# Side-chain swaps in an antibody Fv against a CsbD-like protein

The target was a CsbD-like domain-containing protein from unclassified Acidobacteriota.

Target sequence: MNNDILKGKWNQIKGDVRGWWSNLTDDDIQRIQGDQEKFIGVLQERYGYGREKAEQELTEFLNTPENQRHRRRAS

Starting Fv, with each chain numbered sequentially: VH: QVQLQESGPGLVQPSQSLSITCTVSGFSLENYWVHWVRQSPGKGLEWLGVITRGGITSYNAAFISRLSISKDNSKSQVFFKMNSLQTNDTAIYFCVRFPQGYDYNDYWGQGTLVTVSA VL: DVLMTQTPLSLPVSLGDQASISCRSSQTIDDGFIFVQFEWYLQKPGQSPKLLIYKVSNRASGVPDRFSGSGSGTDFTLKISRVEAADLGVYYCFQAFFGEFTFGGGTKLEIK

Modelled complex:
Amino acid sequence: MNNDILKGKWNQIKGDVRGWWSNLTDDDIQRIQGDQEKFIGVLQERYGYGREKAEQELTEFLNTPENQRHRRRAS
Amino acid sequence: QVQLQESGPGLVQPSQSLSITCTVSGFSLENYWVHWVRQSPGKGLEWLGVITRGGITSYNAAFISRLSISKDNSKSQVFFKMNSLQTNDTAIYFCVRFPQGYDYNDYWGQGTLVTVSA
Amino acid sequence: DVLMTQTPLSLPVSLGDQASISCRSSQTIDDGFIFVQFEWYLQKPGQSPKLLIYKVSNRASGVPDRFSGSGSGTDFTLKISRVEAADLGVYYCFQAFFGEFTFGGGTKLEIK
Repeated sequence: MNNDILKGKWNQIKGDVRGWWSNLTDDDIQRIQGDQEKFIGVLQERYGYGREKAEQELTEFLNTPENQRHRRRAS
Repeated sequence: QVQLQESGPGLVQPSQSLSITCTVSGFSLENYWVHWVRQSPGKGLEWLGVITRGGITSYNAAFISRLSISKDNSKSQVFFKMNSLQTNDTAIYFCVRFPQGYDYNDYWGQGTLVTVSA
Repeated sequence: DVLMTQTPLSLPVSLGDQASISCRSSQTIDDGFIFVQFEWYLQKPGQSPKLLIYKVSNRASGVPDRFSGSGSGTDFTLKISRVEAADLGVYYCFQAFFGEFTFGGGTKLEIK
């Protein structure tokens, strides 16, 4: 699966990832490197999401405006 | 049965504000985003904004200075307010539930015509 | 901002013709991203719009197999293999891209 779009935007969004998913460590976020399968895997690992839930949460995050991402934290 | 229904004023004078209420049934506003879309002869369909299941809003940049969206989950209502209407804001206004997650269904209100004229 | 340019604006056909409608985005919006949100809608006369195709190429429930969507990157196409009277109306492409939501300008499918 090719996901160069997310990789290209990763530096812009990785700080917001930390605020949205507070259970992710800095190592977790560094492992992702904008790879969407790794992102899904990390969410499953740290939050116990099934694949469908992880995809839903990631999609909501990515479509939330950058200036609004601090107003929601995942559970 | 999923339904959305808009209720608006019909006629608005220039420079006045527009308020439309979208009443939903058959689903919870806690689980689905509700979008606002308008349709005019000059521009076809135009996306205006959205309120997320958690209450976060996002707006089309052309409208952000004069548009606000809010909701009341317990009343199953979404509220649309747009200020400073001009004649080119004459359109049919829809509230819409677009495909979301693994739910590949769309639901549109019937639309409410808003006419802006002196 | 992502712009969606739809061509043609008007597409006159005879019943039974094949029809093809193009939508071009100003930015790459599909390079294998699993969260691609690219859709086609039909608005029949006097009705609200209705989903035809989701995720580029998947037909919505109840949509006949004479409708097909394709494309990637910036270029997307909707094809109708044999136009019927029920297919007449205005077609819109629609996309979501990192919080930006955009309709194309529309294509009116009408009888010659």

Every structure and binding outcome here came from computation, not experiment.

## H:R53F and L:I34V

The first variant combined H:R53F in CDR-H2 with L:I34V in CDR-L1 (H: and L: mark the binder's heavy and light chains; target residues have no prefix). Predicted affinity decreased. H:R53 had formed salt bridges with E57 and E60, despite lying near K53 and R72, while L:I34 had rested against Q36 and E55. The variant could not be placed reliably on the target, so its contacts were unknown. Losing the charge pairing was a plausible cause, but neither swap was isolated. The starting Fv remained the working design.

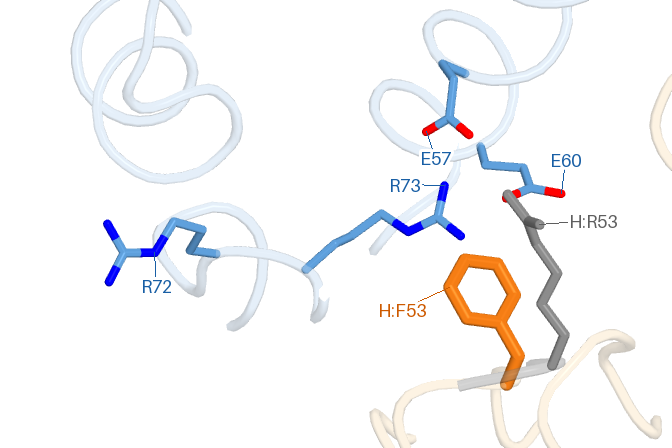
H:R53F near E57, E60, R72 and R73, with the old side chain gray, the new one orange and target residues blue. Each close-up shows one of several predicted models, with close polar atoms joined by dashes; the text counts only contacts that most of the models share.

## L:I34F

With L:I34F alone, predicted affinity was essentially unchanged. The ring kept Q36 and E55 and reached I40 and L58, but the backbone hydrogen bond to Q36 disappeared, as did the packing of neighboring L:F35 against Q36. There was apparently room for a larger hydrophobe, with gains and losses cancelling. The swap was not kept.

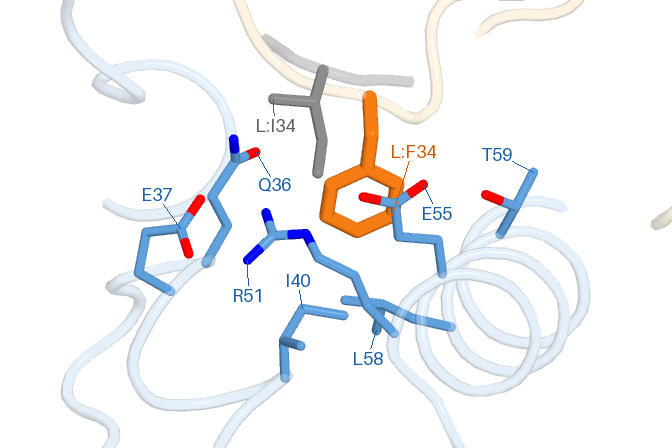
L:I34F among target residues including Q36, I40, E55 and L58.

## H:T52L and L:F35W

Pairing H:T52L in CDR-H2 with L:F35W in CDR-L1 improved the modelled interface. The threonine had made no stable contact, whereas leucine lay against E60. Tryptophan retained the phenylalanine's contacts with Q36, L58 and L62 and added L6. H:W33 and the H:R53 backbone also gained hydrogen bonds to E60, although L:D31 lost its bonds to the backbone of D4 and I5. Either larger side chain could have helped by burying more surface. Both entered the working design.

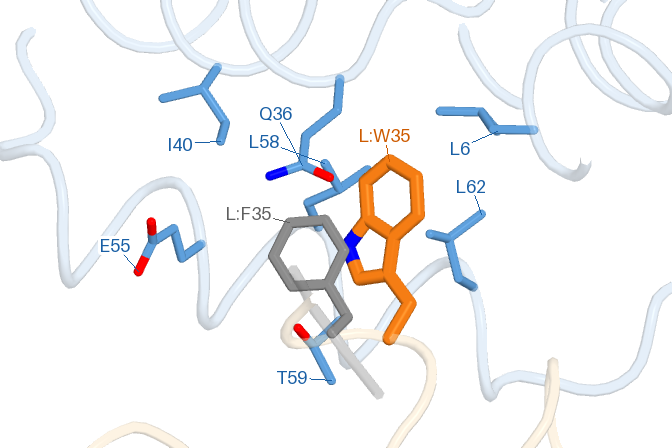
L:F35W and the surrounding target residues, including L6, Q36, L58 and L62.

## H:G101V

The predicted effect of H:G101V, in CDR-H3, was positive. Glycine had offered the target no lasting contact, but valine packed against T59, whose methyl group suits a small hydrophobic partner. Across the interface, L:F33 picked up I5 and L6. The valine probably filled an unused space beside the helix, and it was carried forward.

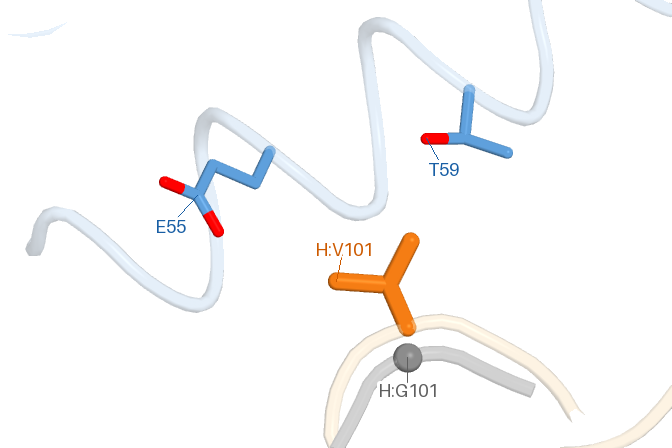
H:G101V beside target residues E55 and T59.

## H:L52W and L:I34R

When H:L52W and L:I34R were made together, the modelled interface deteriorated sharply. Tryptophan kept E60 but exchanged T64 for N63, and H:W33 lost both its packing against N63 and its hydrogen bond to E60. Arginine found a salt bridge with E37 while giving up the isoleucine's contacts with E55 and L58. The indole may have crowded H:W33, or the charge may have suited a partly hydrophobic site poorly. Both swaps were dropped.

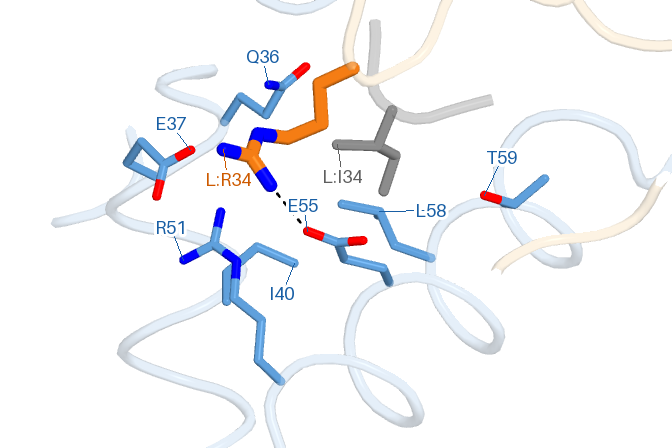
L:I34R with nearby target residues, including Q36, E37, E55 and L58.

## H:G55E

H:G55E, in CDR-H2, was level with the working design by the score. Neither glycine nor glutamate engaged the target consistently, suggesting that the new side chain faced solvent. Elsewhere H:I56 gained R71 and L:F33 lost I5. Glycine stayed.

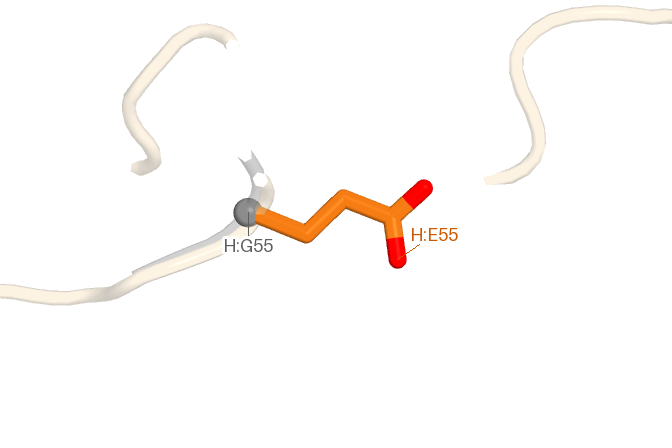
H:G55E, with no target residue close enough to be drawn.

## H:W33T and H:T57Y

Combining H:W33T in CDR-H1 with H:T57Y in CDR-H2 decreased predicted affinity greatly. The tryptophan had spanned T59 and N63 and hydrogen-bonded to E60, and the much shorter threonine maintained none of this. At H:57, a backbone hydrogen bond to Q68 gave way to tyrosine packing on the same residue. Removing the indole looked like the larger loss, though the pairing left that unproven. Neither swap was retained.

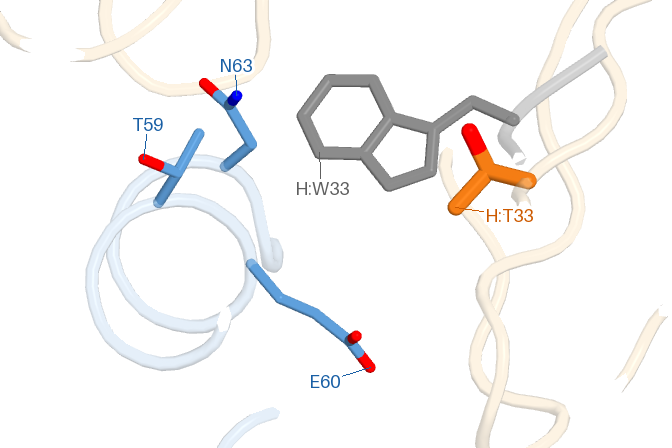
H:W33T opposite target residues T59, E60 and N63.

## H:G54N and L:F101M

The variant carrying H:G54N in CDR-H2 and L:F101M in CDR-L3 was inferior by the score and was set aside. Asparagine preserved the glycine's backbone bond to E60, added another hydrogen bond to it, and packed against E60 and R72. Methionine, like the phenylalanine, only grazed N63. H:R53 lost its packing on Q56 and L:F33 lost I5, but the contacts as a whole did not clearly explain the decline.

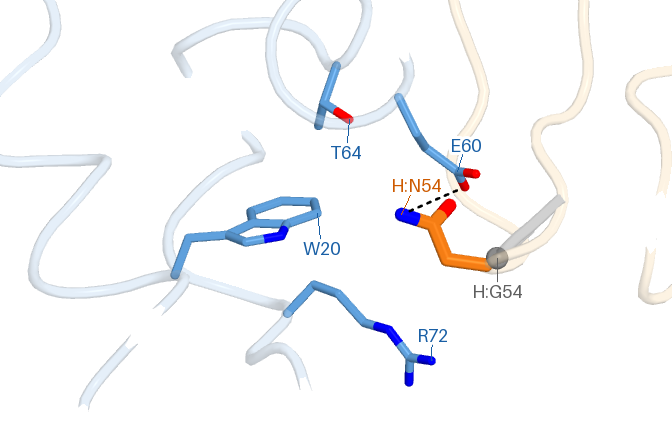
H:G54N near target residues W20, E60, T64 and R72.

## L:F33T and L:F101Y

Together, L:F33T in CDR-L1 and L:F101Y had a negative predicted effect. L:F33 had covered N3, I5 and L6, whereas threonine touched N3 and Q36 and left the hydrophobic pair behind. The tyrosine turned a glancing contact with N63 into a hydrogen bond. Either swap could have been responsible, and the working design kept both phenylalanines.

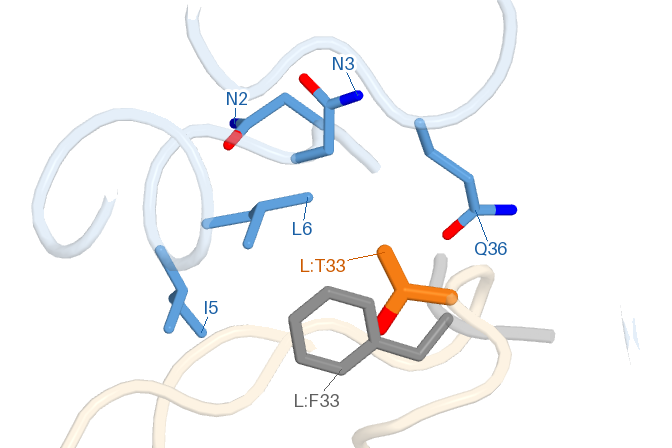
L:F33T beside target residues N2, N3, I5, L6 and Q36.

## L:G99P

Predicted affinity decreased steeply with L:G99P in CDR-L3. The glycine backbone had hydrogen-bonded to N63, and the proline variant gave no trustworthy pose to compare. Proline lacks an amide hydrogen and tightly restricts the backbone, so it may have distorted the loop that presented L:F97 and L:F98 to I5 and K9. The swap was discarded.

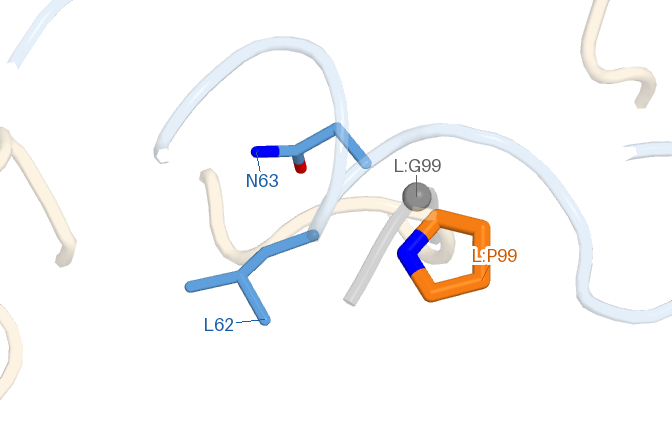
L:G99P laid onto the earlier design's pose, near target residues L62 and N63.

## H:I56H and H:Q100L

With H:I56H in CDR-H2 and H:Q100L in CDR-H3, predicted affinity increased. Isoleucine had touched only T64 and Q68. Histidine kept those, extended to W20, R72, R73 and A74, and hydrogen-bonded to Q68 and the backbone of R71 and R72. A flat ring with polar nitrogens is well suited to a loop with exposed peptide groups.

Neither residue at H:100 held a target contact, although the adjacent H:V101 gained a backbone bond to Q56. The contacts pointed to histidine as the main contributor without excluding an indirect role for leucine. Both joined the working design.

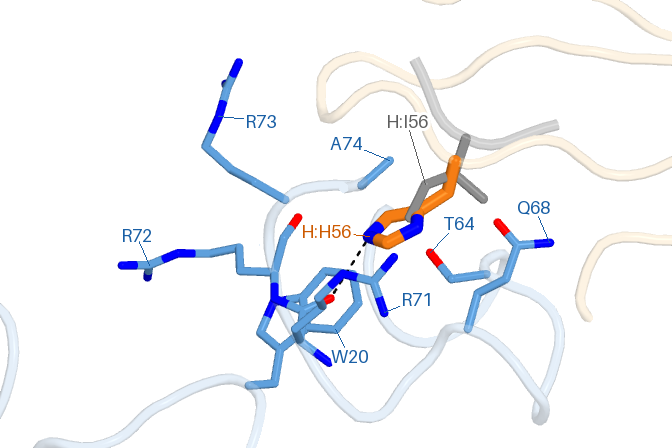
H:I56H among target residues W20, T64, Q68 and R71 through A74.

## L:F101Y

On its own, L:F101Y was far inferior by the score. Tyrosine again hydrogen-bonded to N63, which phenylalanine merely brushed. However, H:S58 lost P65, and L:D30 lost its packing on N3 and its bond to the D4 backbone. Accommodating the hydroxyl may have shifted the Fv at the expense of distant contacts. The working design was left as it was.

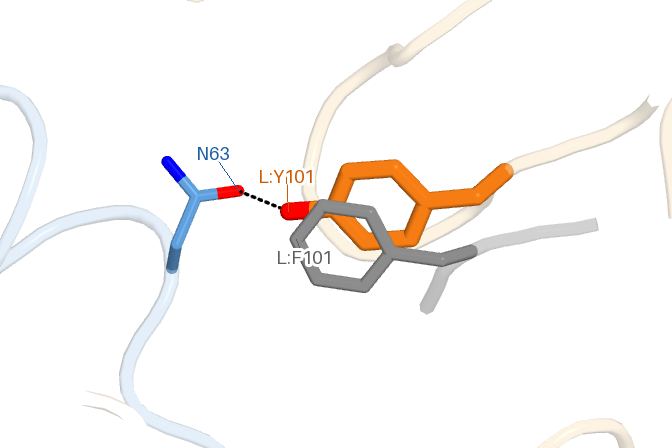
L:F101Y next to target residue N63.

## H:G55V

The modelled interface deteriorated with H:G55V. Glycine had lightly touched A74, and valine found no stable partner. H:H56 gained a bond to the Q68 backbone, but H:G54 lost its backbone bond to E60 and L:D31 lost M1. Since glutamate had been tolerated here, the cost may have come from valine's branching, or from a closer fit of this loop after H:H56 arrived. Valine was not adopted.

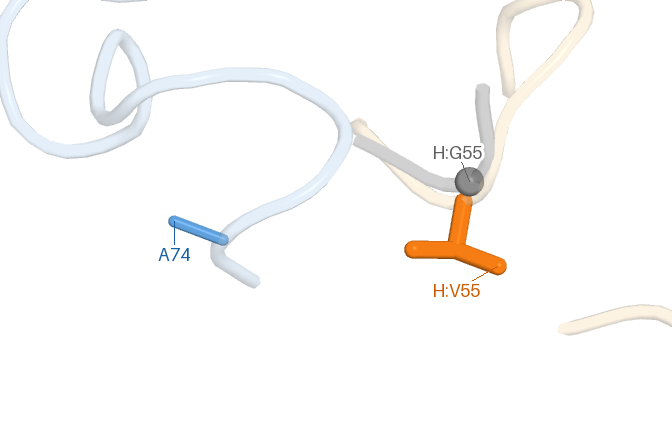
H:G55V near target residue A74.

## L:D31E and L:G99D

The predicted effect of L:D31E in CDR-L1 together with L:G99D was neutral, and neither was kept. Glutamate lost the contact that L:D31 had made with M1, while L:D99 traded the backbone bond to N63 for packing against P65. That bond thus seemed dispensable in this setting, which suggested that proline's earlier penalty had more to do with loop geometry.

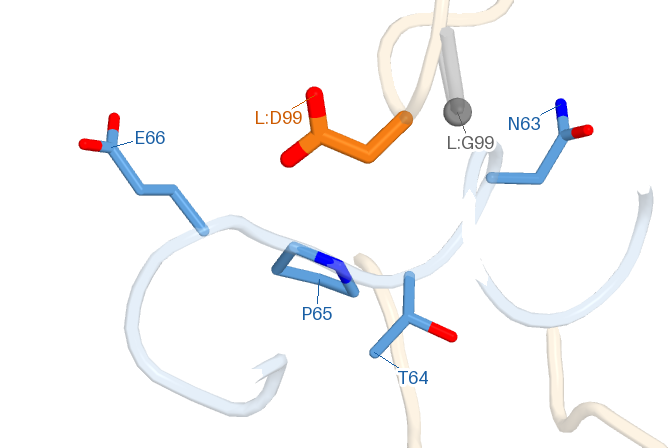
L:G99D alongside target residues N63, T64, P65 and E66.

## H:G54E and L:D30E

Making H:G54E along with L:D30E in CDR-L1 decreased predicted affinity. H:E54 kept the backbone bond to E60, formed a salt bridge with R72 and touched R73, but it sat near E57 and lost the glycine's backbone pairing with A74. L:E30 extended the aspartate's contacts along N3, D4 and I5 while bringing its charge close to D4. Repulsion at either site could have outweighed the gains, and H:W33 also lost its packing on E60. Both swaps were rejected.

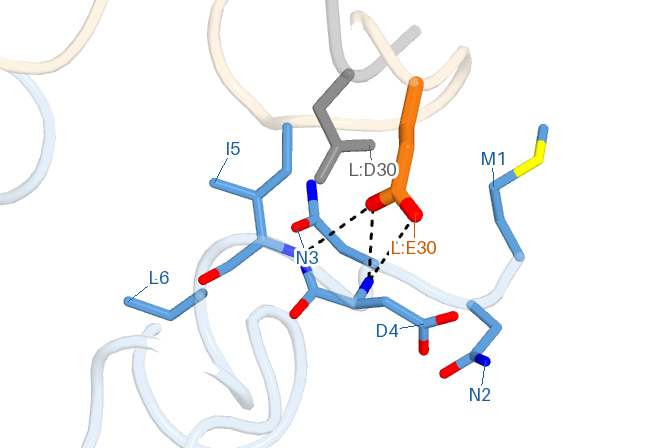
L:D30E against target residues M1 through L6.

## The design with H:T52L, H:I56H, H:Q100L, H:G101V and L:F35W

The best design overall carried these five swaps. It was far superior to the starting Fv by the score, and its interface was predicted with confidence.

Final sequence: VH: QVQLQESGPGLVQPSQSLSITCTVSGFSLENYWVHWVRQSPGKGLEWLGVILRGGHTSYNAAFISRLSISKDNSKSQVFFKMNSLQTNDTAIYFCVRFPLVYDYNDYWGQGTLVTVSA VL: DVLMTQTPLSLPVSLGDQASISCRSSQTIDDGFIWVQFEWYLQKPGQSPKLLIYKVSNRASGVPDRFSGSGSGTDFTLKISRVEAADLGVYYCFQAFFGEFTFGGGTKLEIK

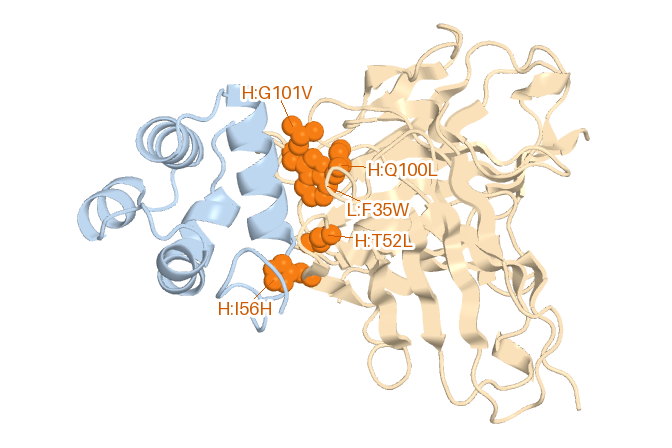
The final complex, with the target pale blue, the binder pale orange and side chains that differ from the start as orange spheres.

## What the predictions favored

Along the target helix bearing E52 to N63, the favored binder combined packing with polar contacts. H:W33 lay across T59, E60 and N63, H:R53 paired its positive charge with E57 and E60, and H:Y102 bonded to E55. Modest aliphatic side chains at H:52 and H:101 filled in around them.

On the light chain, the predictions favored hydrophobic and aromatic residues: isoleucine or phenylalanine at L:34 toward I40 and L58, flanked by L:F33 and L:W35 (which finally lay against T59 and N63), with L:F97 and L:F98 over I5 and K9. At the target's C-terminal loop, the best arrangement had histidine at H:56, both packing and bonding to backbone, with glycines at H:54 and H:55.

The predictions went against proline at L:99, tyrosine at L:101 and valine at H:55, each tested alone. They also disfavored paired swaps that removed H:W33, H:R53 or L:F33, replaced H:G54, or combined a bulky H:52 with a charged L:34. An added hydrogen bond or salt bridge was no guarantee of higher predicted affinity. The gains came in variants that added packing while preserving the hold on T59, E60 and N63.